Scientist: This site on a cupin type-2 domain-containing protein from bacteria mixes acidic side chains, which like to stay in water, with aromatic and aliphatic ones, which favor burial. How does a nanobody accommodate both?

The target sequence is: MDVVDVFEHRGEFFTVLQETTRSQTAVMTIAPGADAGPEERHEADQIIYVVEGEAAVRVGEKEHRARAGSLVTIAAGTRHHVRNTGRTPLFFVTVYAPPEY

The starting nanobody is: QVQLVETGGGLVQPGGSLRLSCTASGFTFSDYAMRWVRQAPGKGLEWLSGIGALGNATTYADSVKGRFTISRDNAKNTLYLQMNSLQPDDTAVYFCAAASRNSPVSLGSVEDFQYWGQGTQVTVSS

Backbone model:
């Protein structure tokens, strides 16, 4: 049973924190004006919880605005893209079910 | 100097088994998710299996699911592939490859690996 402090990983672009055979947690920090990488799709469901900052999150063909406190669900197989639209770092927790990384 | 060295290849009859090993040095093995990839003669790279850095997450290509088992021993810096029920179509050079858990490289990816082994030949023939 692992408990991690996600704030010890603030500033890291991408880091896997925890995993079981069924789920995986990671954090990302995205610089202002940058994105989390190219548009992609996963075989896993993905849940994003925005801890700090603000993002444009495209899920399928729809773009959403997400701020601190936002939860975003990206169903398996759905193309998506995450971009930092603010002037400060975007820091979020992400969960993959099943593990992707 | 980083190295990934595959061993355990060879000639085996159809229906046989082999266990491949990939021994790592020059980096902290437990910080890396690992994959097995193969390249059959005249073909491109085929992803086979991936295992997370912590050893808890595994995934397999449909072509090998149920026949191949990926595992790792982080204390020995070694990745394994147990291959059962081998058929002639499994003939290939088998590579291990590594991506840091700090890099967003999917367990199912055949691209953007940070380190690669040199490969070991597996030949399945009567």
């Amino acid at each position: 049973m692992d408990v991690v402090d996600v704030f010890e990983h603030r500033g890291e672009f991408f880091t896997v924190l925890q995993e079981t055979t069924r789920s995986q947690t990671a954090v990302m920090t995205i610089a202002p004006g940058a994105d989390a990488g190219p548009e992609e799709r996963h075989e896993a469901d993905q849940i994003i919880y925005v801890v700090e900052g603000e993002a444009a999150v495209r899920v399928g063909e729809k773009e959403h605005r997400a701020r601190a406190g936002s939860l975003v669900t990206i169903a398996a197989g759905t193309r998506h893209h995450v971009r930092n639209t603010g002037r400060t770092p975007l820091f979020f927790v992400t969960v993959y079910a099943p593990p992707e990384y | 100097q980083v190295q990934l060295v595959e061993t355990g290849g060879g000639l085996v009859q159809p229906g046989g088994s082999l266990r491949l090993s990939c021994t790592a040095s020059g980096f902290t093995f437990s910080d890396y998710a690992m994959r097995w990839v193969r390249q059959a003669p005249g073909k491109g790279l085929e992803w086979l299996s991936g295992i997370g850095a912590l050893g808890n997450a595994t995934t397999y290509a449909d072509s090998v699911k149920g026949r191949f088992t990926i595992s790792r021993d982080n204390a020995k810096n070694t990745l394994y592939l147990q291959m059962n029920s081998l058929q002639p179509d499994d003939t290939a050079v088998y590579f291990c490859a590594a991506a840091s858990r700090n890099s967003p490289v999917s367990l199912g990816s055949v691209e953007d690996f940070q380190y690669w082994g040199q490969g070991t030949q597996v030949t399945v023939s009567s």

Colleague: We can compare each variant with the parent sequence, meaning the best design so far. All structures and binding effects here are computed, and none is measured. Numbering runs sequentially along each chain, with no antibody scheme.

Scientist: Can changing the binder's Asn102 to Glu, in CDR3, be regarded as beneficial for engaging the target?

Colleague: No, it is predicted to be detrimental. Neither the starting design nor this variant has a reliable placement on the target, so contacts cannot say why.

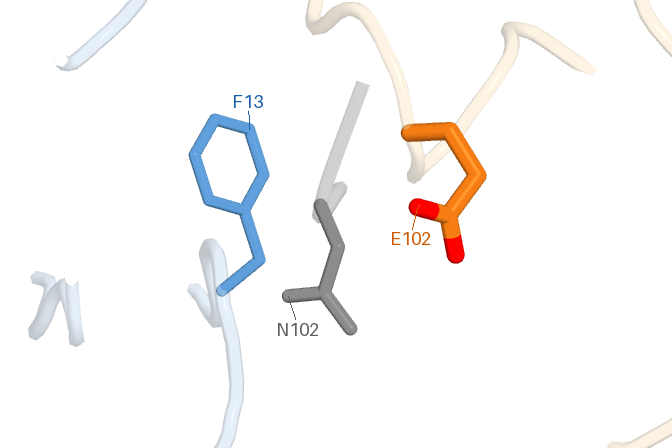
Asn102 to Glu near target Phe13, with the old binder laid onto the new pose, the old side chain gray, the new one orange and target residues blue. These views use one predicted model apiece and draw its polar contacts as dashes; the description keeps to bonds found in a majority of the models.

Scientist: Is binding impaired by Val105 to Met, also in CDR3?

Colleague: Yes, predicted binding is impaired. A short, branched side chain becomes long and flexible, and the binder's position remains uncertain.

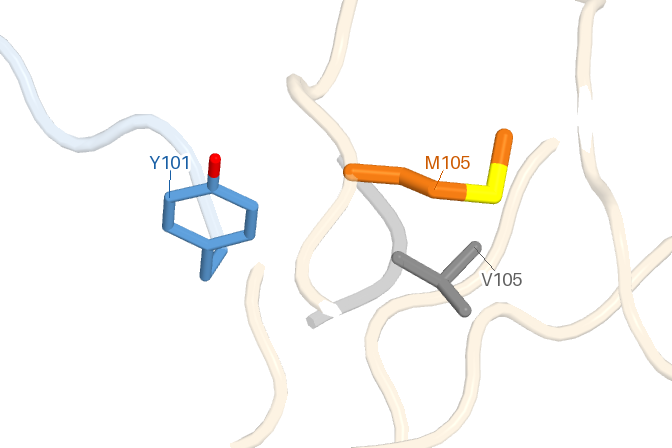
Val105 to Met, with target Tyr101.

Scientist: Would I regret ordering Leu54 to Trp together with Asn56 to Lys, in CDR2?

Colleague: Probably; modelled binding gets worse. The pair adds bulk and positive charge without settling the pose, and I cannot blame either mutation separately.

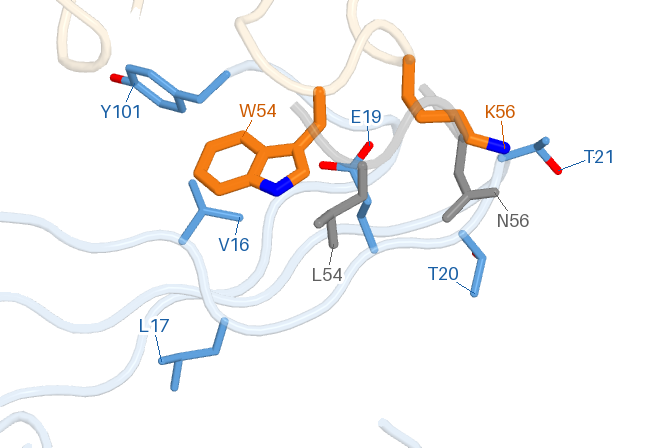
Leu54 to Trp and Asn56 to Lys, with target Val16, Leu17, Glu19 and Thr20 among the residues drawn.

Scientist: Does Asn56 to Tyr alone weaken or strengthen binding?

Colleague: It weakens it, in the prediction. A large ring replaces a small amide, but the complex is too uncertain to identify a clash or lost bond.

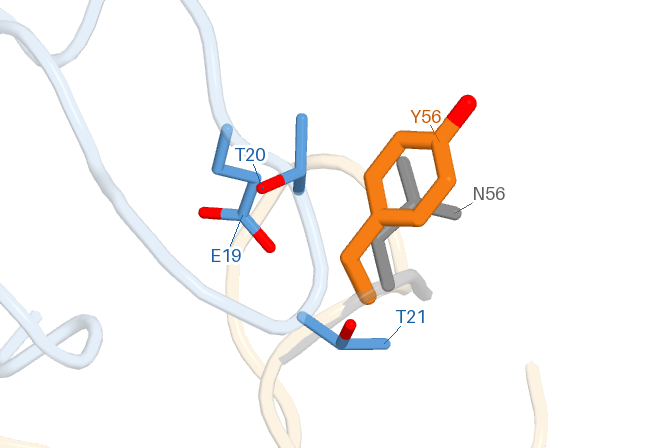
Asn56 to Tyr, with target Glu19, Thr20 and Thr21.

Scientist: Can Val105 to Leu be considered beneficial?

Colleague: No, its computed effect is detrimental. Leucine keeps the hydrocarbon character and adds just one carbon, and there are no dependable contacts to explain the loss.

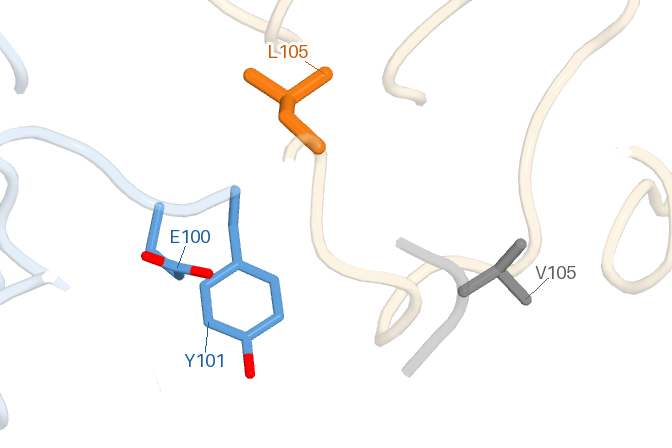
Val105 to Leu near target Glu100 and Tyr101, with the old binder overlaid on the new pose.

Scientist: Is binding impaired by Arg101 to Asn, in CDR3?

Colleague: Yes, it is expected to suffer. The side chain loses both reach and positive charge, though without a settled pose I cannot tell which matters.

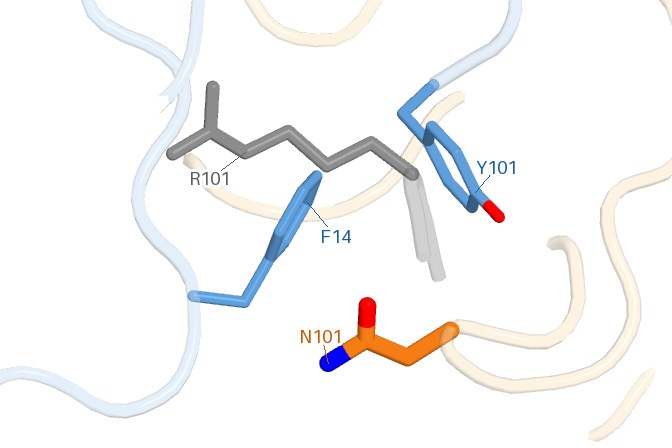
Arg101 to Asn near target Phe14 and Tyr101, with the old binder overlaid on the new pose.

Scientist: Is Val105 to Phe something I'd regret ordering?

Colleague: Probably; predicted binding declines. The aromatic ring offers more hydrophobic surface, yet the binder still finds no convincing orientation.

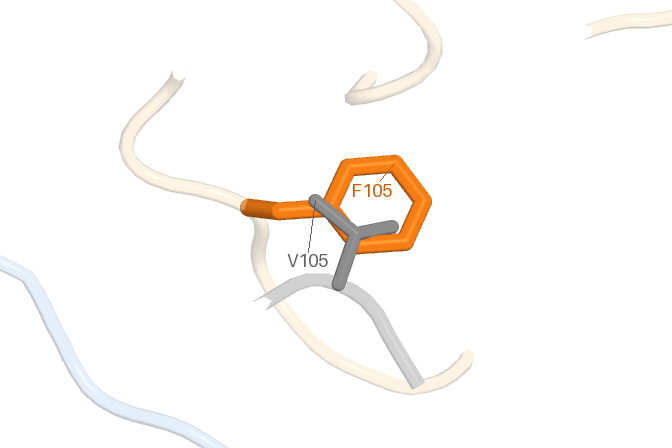
Val105 to Phe, with the old binder overlaid on the new pose and no target residue close enough to draw.

Scientist: Does Ala57 to Tyr in CDR2, with Ser103 to Gly in CDR3, weaken or strengthen binding?

Colleague: The pair weakens modelled binding. One loop gains a ring and the other gains backbone freedom, but their separate effects and their contacts are unresolved.

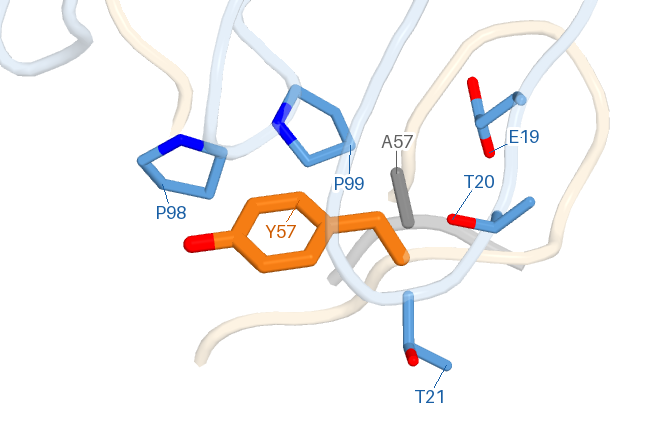
Ala57 to Tyr, with target Glu19, Thr20, Thr21, Pro98 and Pro99.

Scientist: Can Val105 to Gly be regarded as beneficial?

Colleague: No, it is predicted to be detrimental, again without a trustworthy pose. Since both removing and enlarging this side chain fare worse, valine's compact shape may suit the loop.

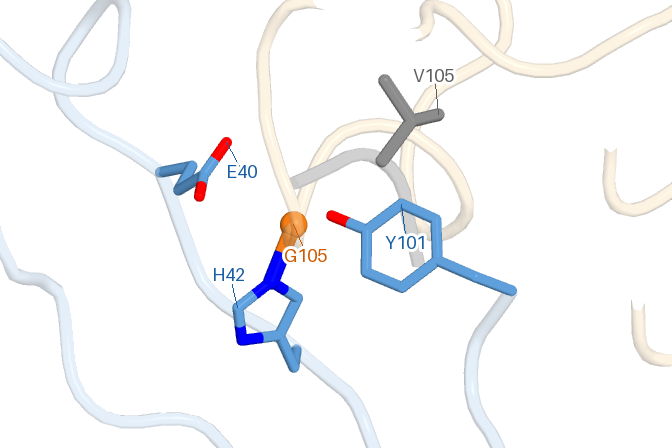
Val105 to Gly near target Glu40, His42 and Tyr101, with the old binder overlaid on the new pose.

Scientist: Is binding impaired by Ala57 to Arg combined with Val105 to Ile?

Colleague: Yes, computed binding is impaired. Isoleucine keeps valine's branching while arginine adds length and charge, but the uncertain complex implicates neither one. The starting design remains the parent sequence.

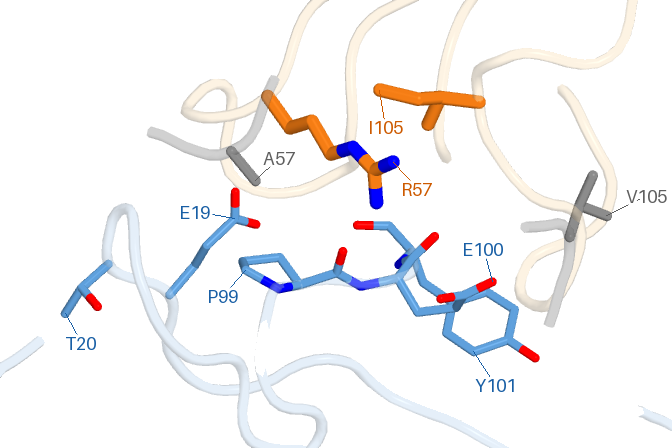
Ala57 to Arg and Val105 to Ile, with target Glu19, Thr20, Pro99, Glu100 and Tyr101.

Scientist: Would I regret ordering Gly108 to Arg, in CDR3?

Colleague: No, it greatly improves predicted binding, and the binder now has a well-defined pose. Where glycine offers no side chain, Arg108 rests against target Glu43 and forms salt bridges with both Glu43 and Glu100. Pairing a long cationic group with these acidic loops plausibly helps orient the binder. This variant becomes the parent sequence.

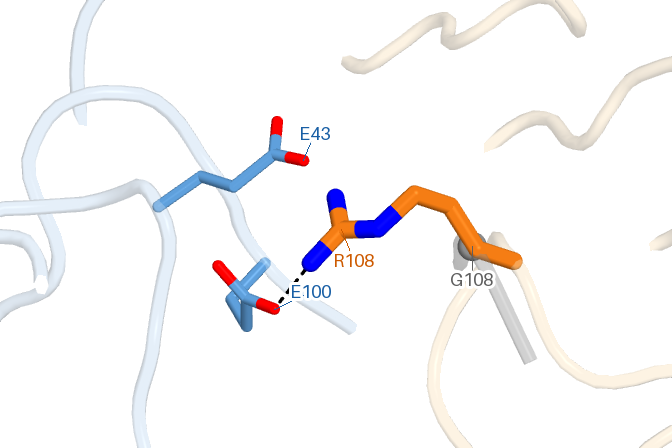
Gly108 to Arg, with target Glu43 and Glu100.

Scientist: Does Leu54 to Phe in CDR2, together with Ser106 to Pro in CDR3, weaken or strengthen binding?

Colleague: It strengthens predicted binding. Leu54 lies against target Gln18 and Glu19, and Phe54 extends that contact to Leu17, although the backbone hydrogen bond from position 54 to Glu19 is absent in this model. Ser106 only grazes target Glu100 and Tyr101, whereas Pro106 sits against Tyr101.

Added nonpolar contact may outweigh the losses, which include the salt bridge from binder Arg108 to target Glu100. Neither mutation can take the credit alone, and both enter the parent sequence.

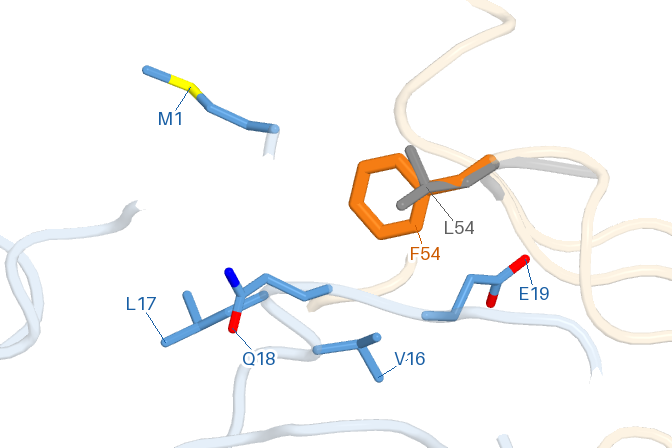
Leu54 to Phe, with target Met1, Val16, Leu17, Gln18 and Glu19.

Scientist: Can Asp31 to Asn, in CDR1, be counted as beneficial?

Colleague: No, it is inconsequential in the prediction. Neither residue makes sustained contact with the target, which may be why removing the charge matters so little. The parent sequence keeps Asp31.

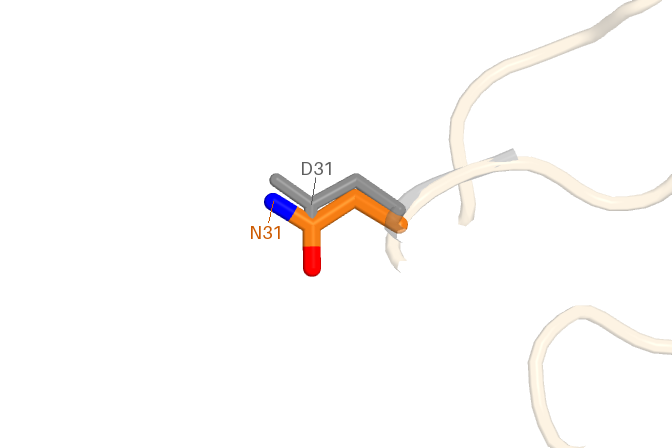
Asp31 to Asn, with no target residue close enough to draw.

Scientist: Is binding impaired by Phe54 to Arg?

Colleague: Yes, modelled binding is impaired. Arginine gains a salt bridge with target Asp2 and a hydrogen bond to the Leu17 backbone. It still touches Glu19, but gives up phenylalanine's packing against Leu17 and Gln18. The new polar bonds may not repay that loss and the cost of shedding water. Phe54 stays.

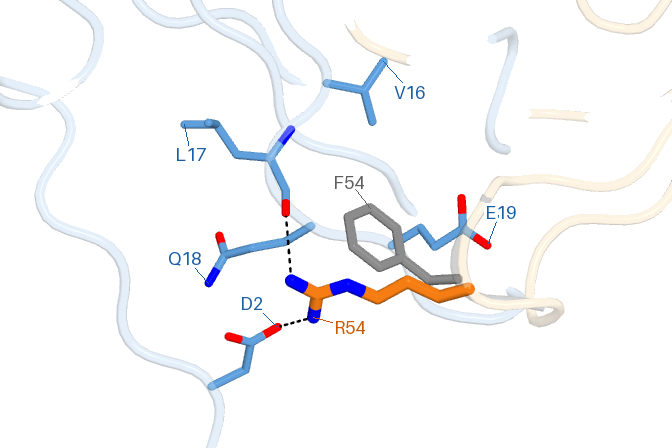
Phe54 to Arg, with target Asp2, Val16, Leu17, Gln18 and Glu19.

Scientist: Is Arg101 to Met something I'd regret ordering?

Colleague: Probably; binding is expected to get worse. Both residues form a backbone-to-backbone hydrogen bond with target Val16. Arginine's side chain also bonds to that backbone, while methionine's merely leans on Val16. That suggests a need for a long hydrogen-bond donor, which would also fit the poorer result with the shorter asparagine. Arg101 stays.

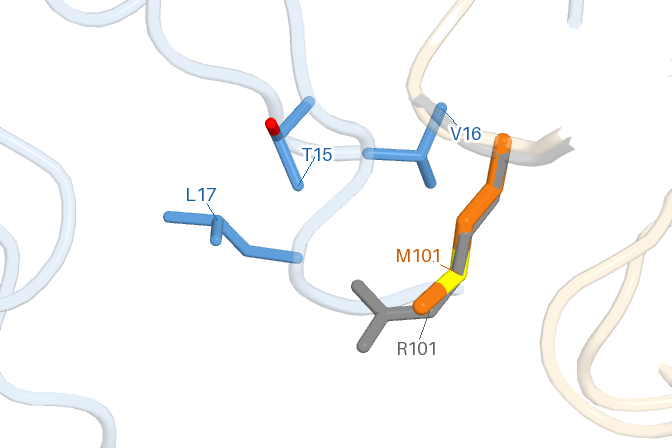
Arg101 to Met, with target Thr15, Val16 and Leu17.

Scientist: Does Asn56 to Ser weaken or strengthen binding?

Colleague: Neither; computed binding is about steady. Serine keeps the hydrogen bond from its own backbone to target Glu19, and the packing against Glu19 and Thr20. Asparagine's side-chain bond to the Glu19 backbone disappears, so it seems dispensable. The parent sequence retains Asn56.

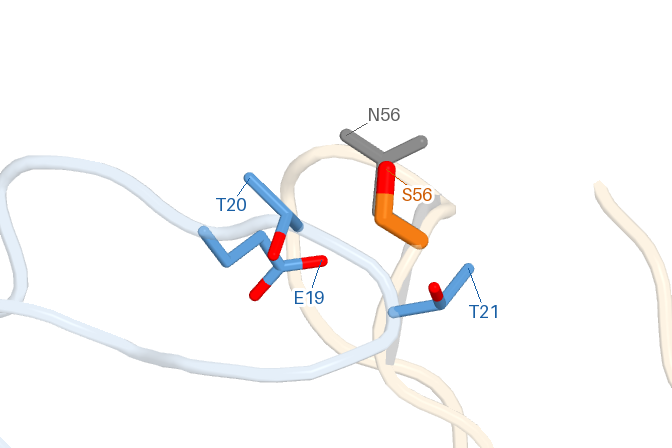
Asn56 to Ser, with target Glu19, Thr20 and Thr21.

Scientist: Can Gly52 to Thr, in CDR2, be regarded as beneficial?

Colleague: No, it is predicted to be detrimental. Glycine only brushes target Glu19 and Tyr101. Threonine presses against Glu19 and hydrogen-bonds to it, but binder Gly55 and Ala57 lose their backbone bonds to that same glutamate. The added side chain apparently disrupts how the loop holds the carboxylate, so Gly52 stays.

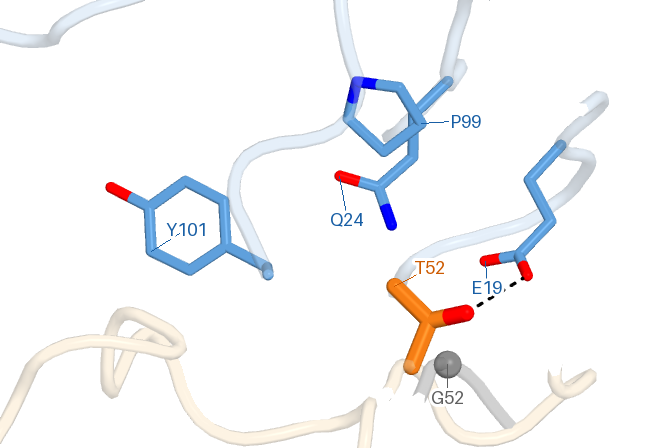
Gly52 to Thr, with target Glu19, Gln24, Pro99 and Tyr101.

Scientist: Is binding impaired by Phe113 to Leu, in CDR3?

Colleague: Not at all; predicted binding is enhanced. Neither residue touches the target consistently, so contacts do not explain the gain. The smaller side chain might alter how CDR3 sits, but that is conjecture. Leu113 joins the parent sequence.

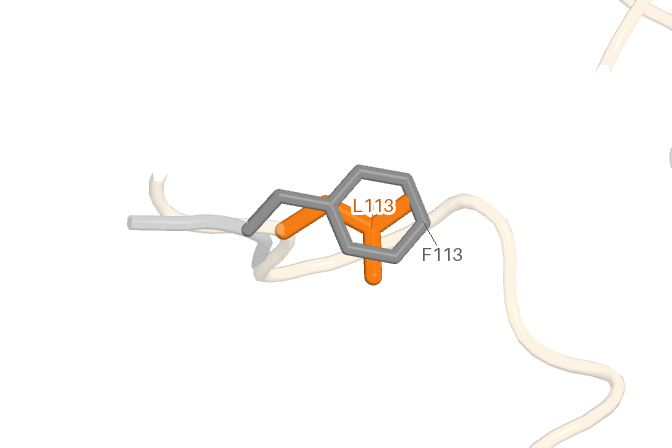
Phe113 to Leu, with no target residue close enough to draw.

Scientist: Would I regret ordering Arg108 to Gly?

Colleague: Not really; modelled binding is essentially unchanged. In the current parent sequence, Arg108 lies against target Glu43 and again bridges both Glu43 and Glu100, while glycine makes no lasting contact. Those lost contacts do not explain a steady result. Perhaps the mutations adopted since arginine's arrival now hold the pose without it. With no gain from reverting, Arg108 stays.

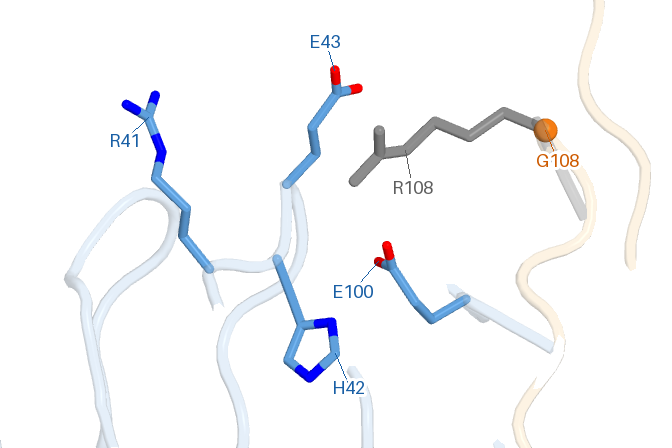
Arg108 to Gly, with target Arg41, His42, Glu43 and Glu100.

Scientist: Which design comes out best overall?

Colleague: The one combining Leu54 to Phe, Ser106 to Pro, Gly108 to Arg and Phe113 to Leu. Its predicted binding is far better than the starting design's, and its interface is modelled with confidence.

Its sequence is: QVQLVETGGGLVQPGGSLRLSCTASGFTFSDYAMRWVRQAPGKGLEWLSGIGAFGNATTYADSVKGRFTISRDNAKNTLYLQMNSLQPDDTAVYFCAAASRNSPVPLRSVEDLQYWGQGTQVTVSS

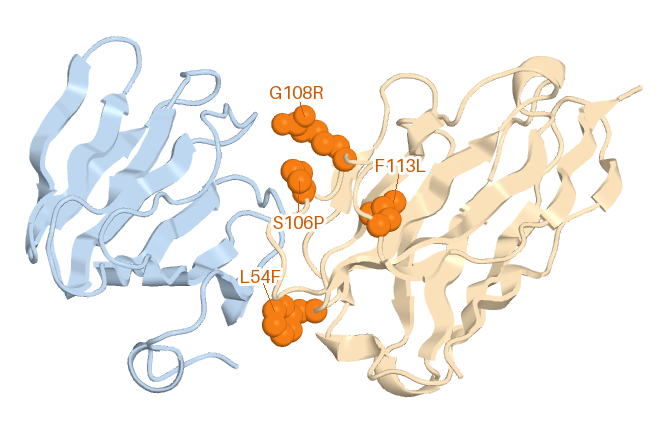
The whole final complex, with the target pale blue, the binder pale orange and side chains that differ from the start as orange spheres.

Scientist: What does this target want from a binder?

Colleague: The predictions favor a CDR2 that holds target Glu19 through backbone hydrogen bonds, which come from binder residues 54 through 57 in the best design. Glycine at 52 appears to leave room for that arrangement. Position 56 accepts a small polar residue, asparagine or serine. At 54, phenylalanine covers target Leu17, Gln18 and Glu19, though its advantage over leucine is seen only alongside Pro106.

In CDR3, they favor a long donor, Arg101, bonding to the backbone of target Val16, with binder Asn102 bonding to target Thr15. Binder Pro104 meets target Phe14, while binder Pro106 and Leu107 meet target Tyr101, placing nonpolar side chains against aromatic residues. Leu107 also pairs its backbone with that of target Glu100. Arg108 complements target Glu43 and Glu100, giving a large predicted gain in the starting design but proving dispensable in the best one. Away from the contacts, leucine is preferred to phenylalanine at 113.

The predictions argue against threonine at 52, arginine at 54, and methionine or asparagine at 101. Replacing Val105, or introducing Glu102 or Tyr56, also fares worse, although only in designs with uncertain poses. Avoid adding a polar contact at the expense of existing packing or of the backbone bonds around target Glu19.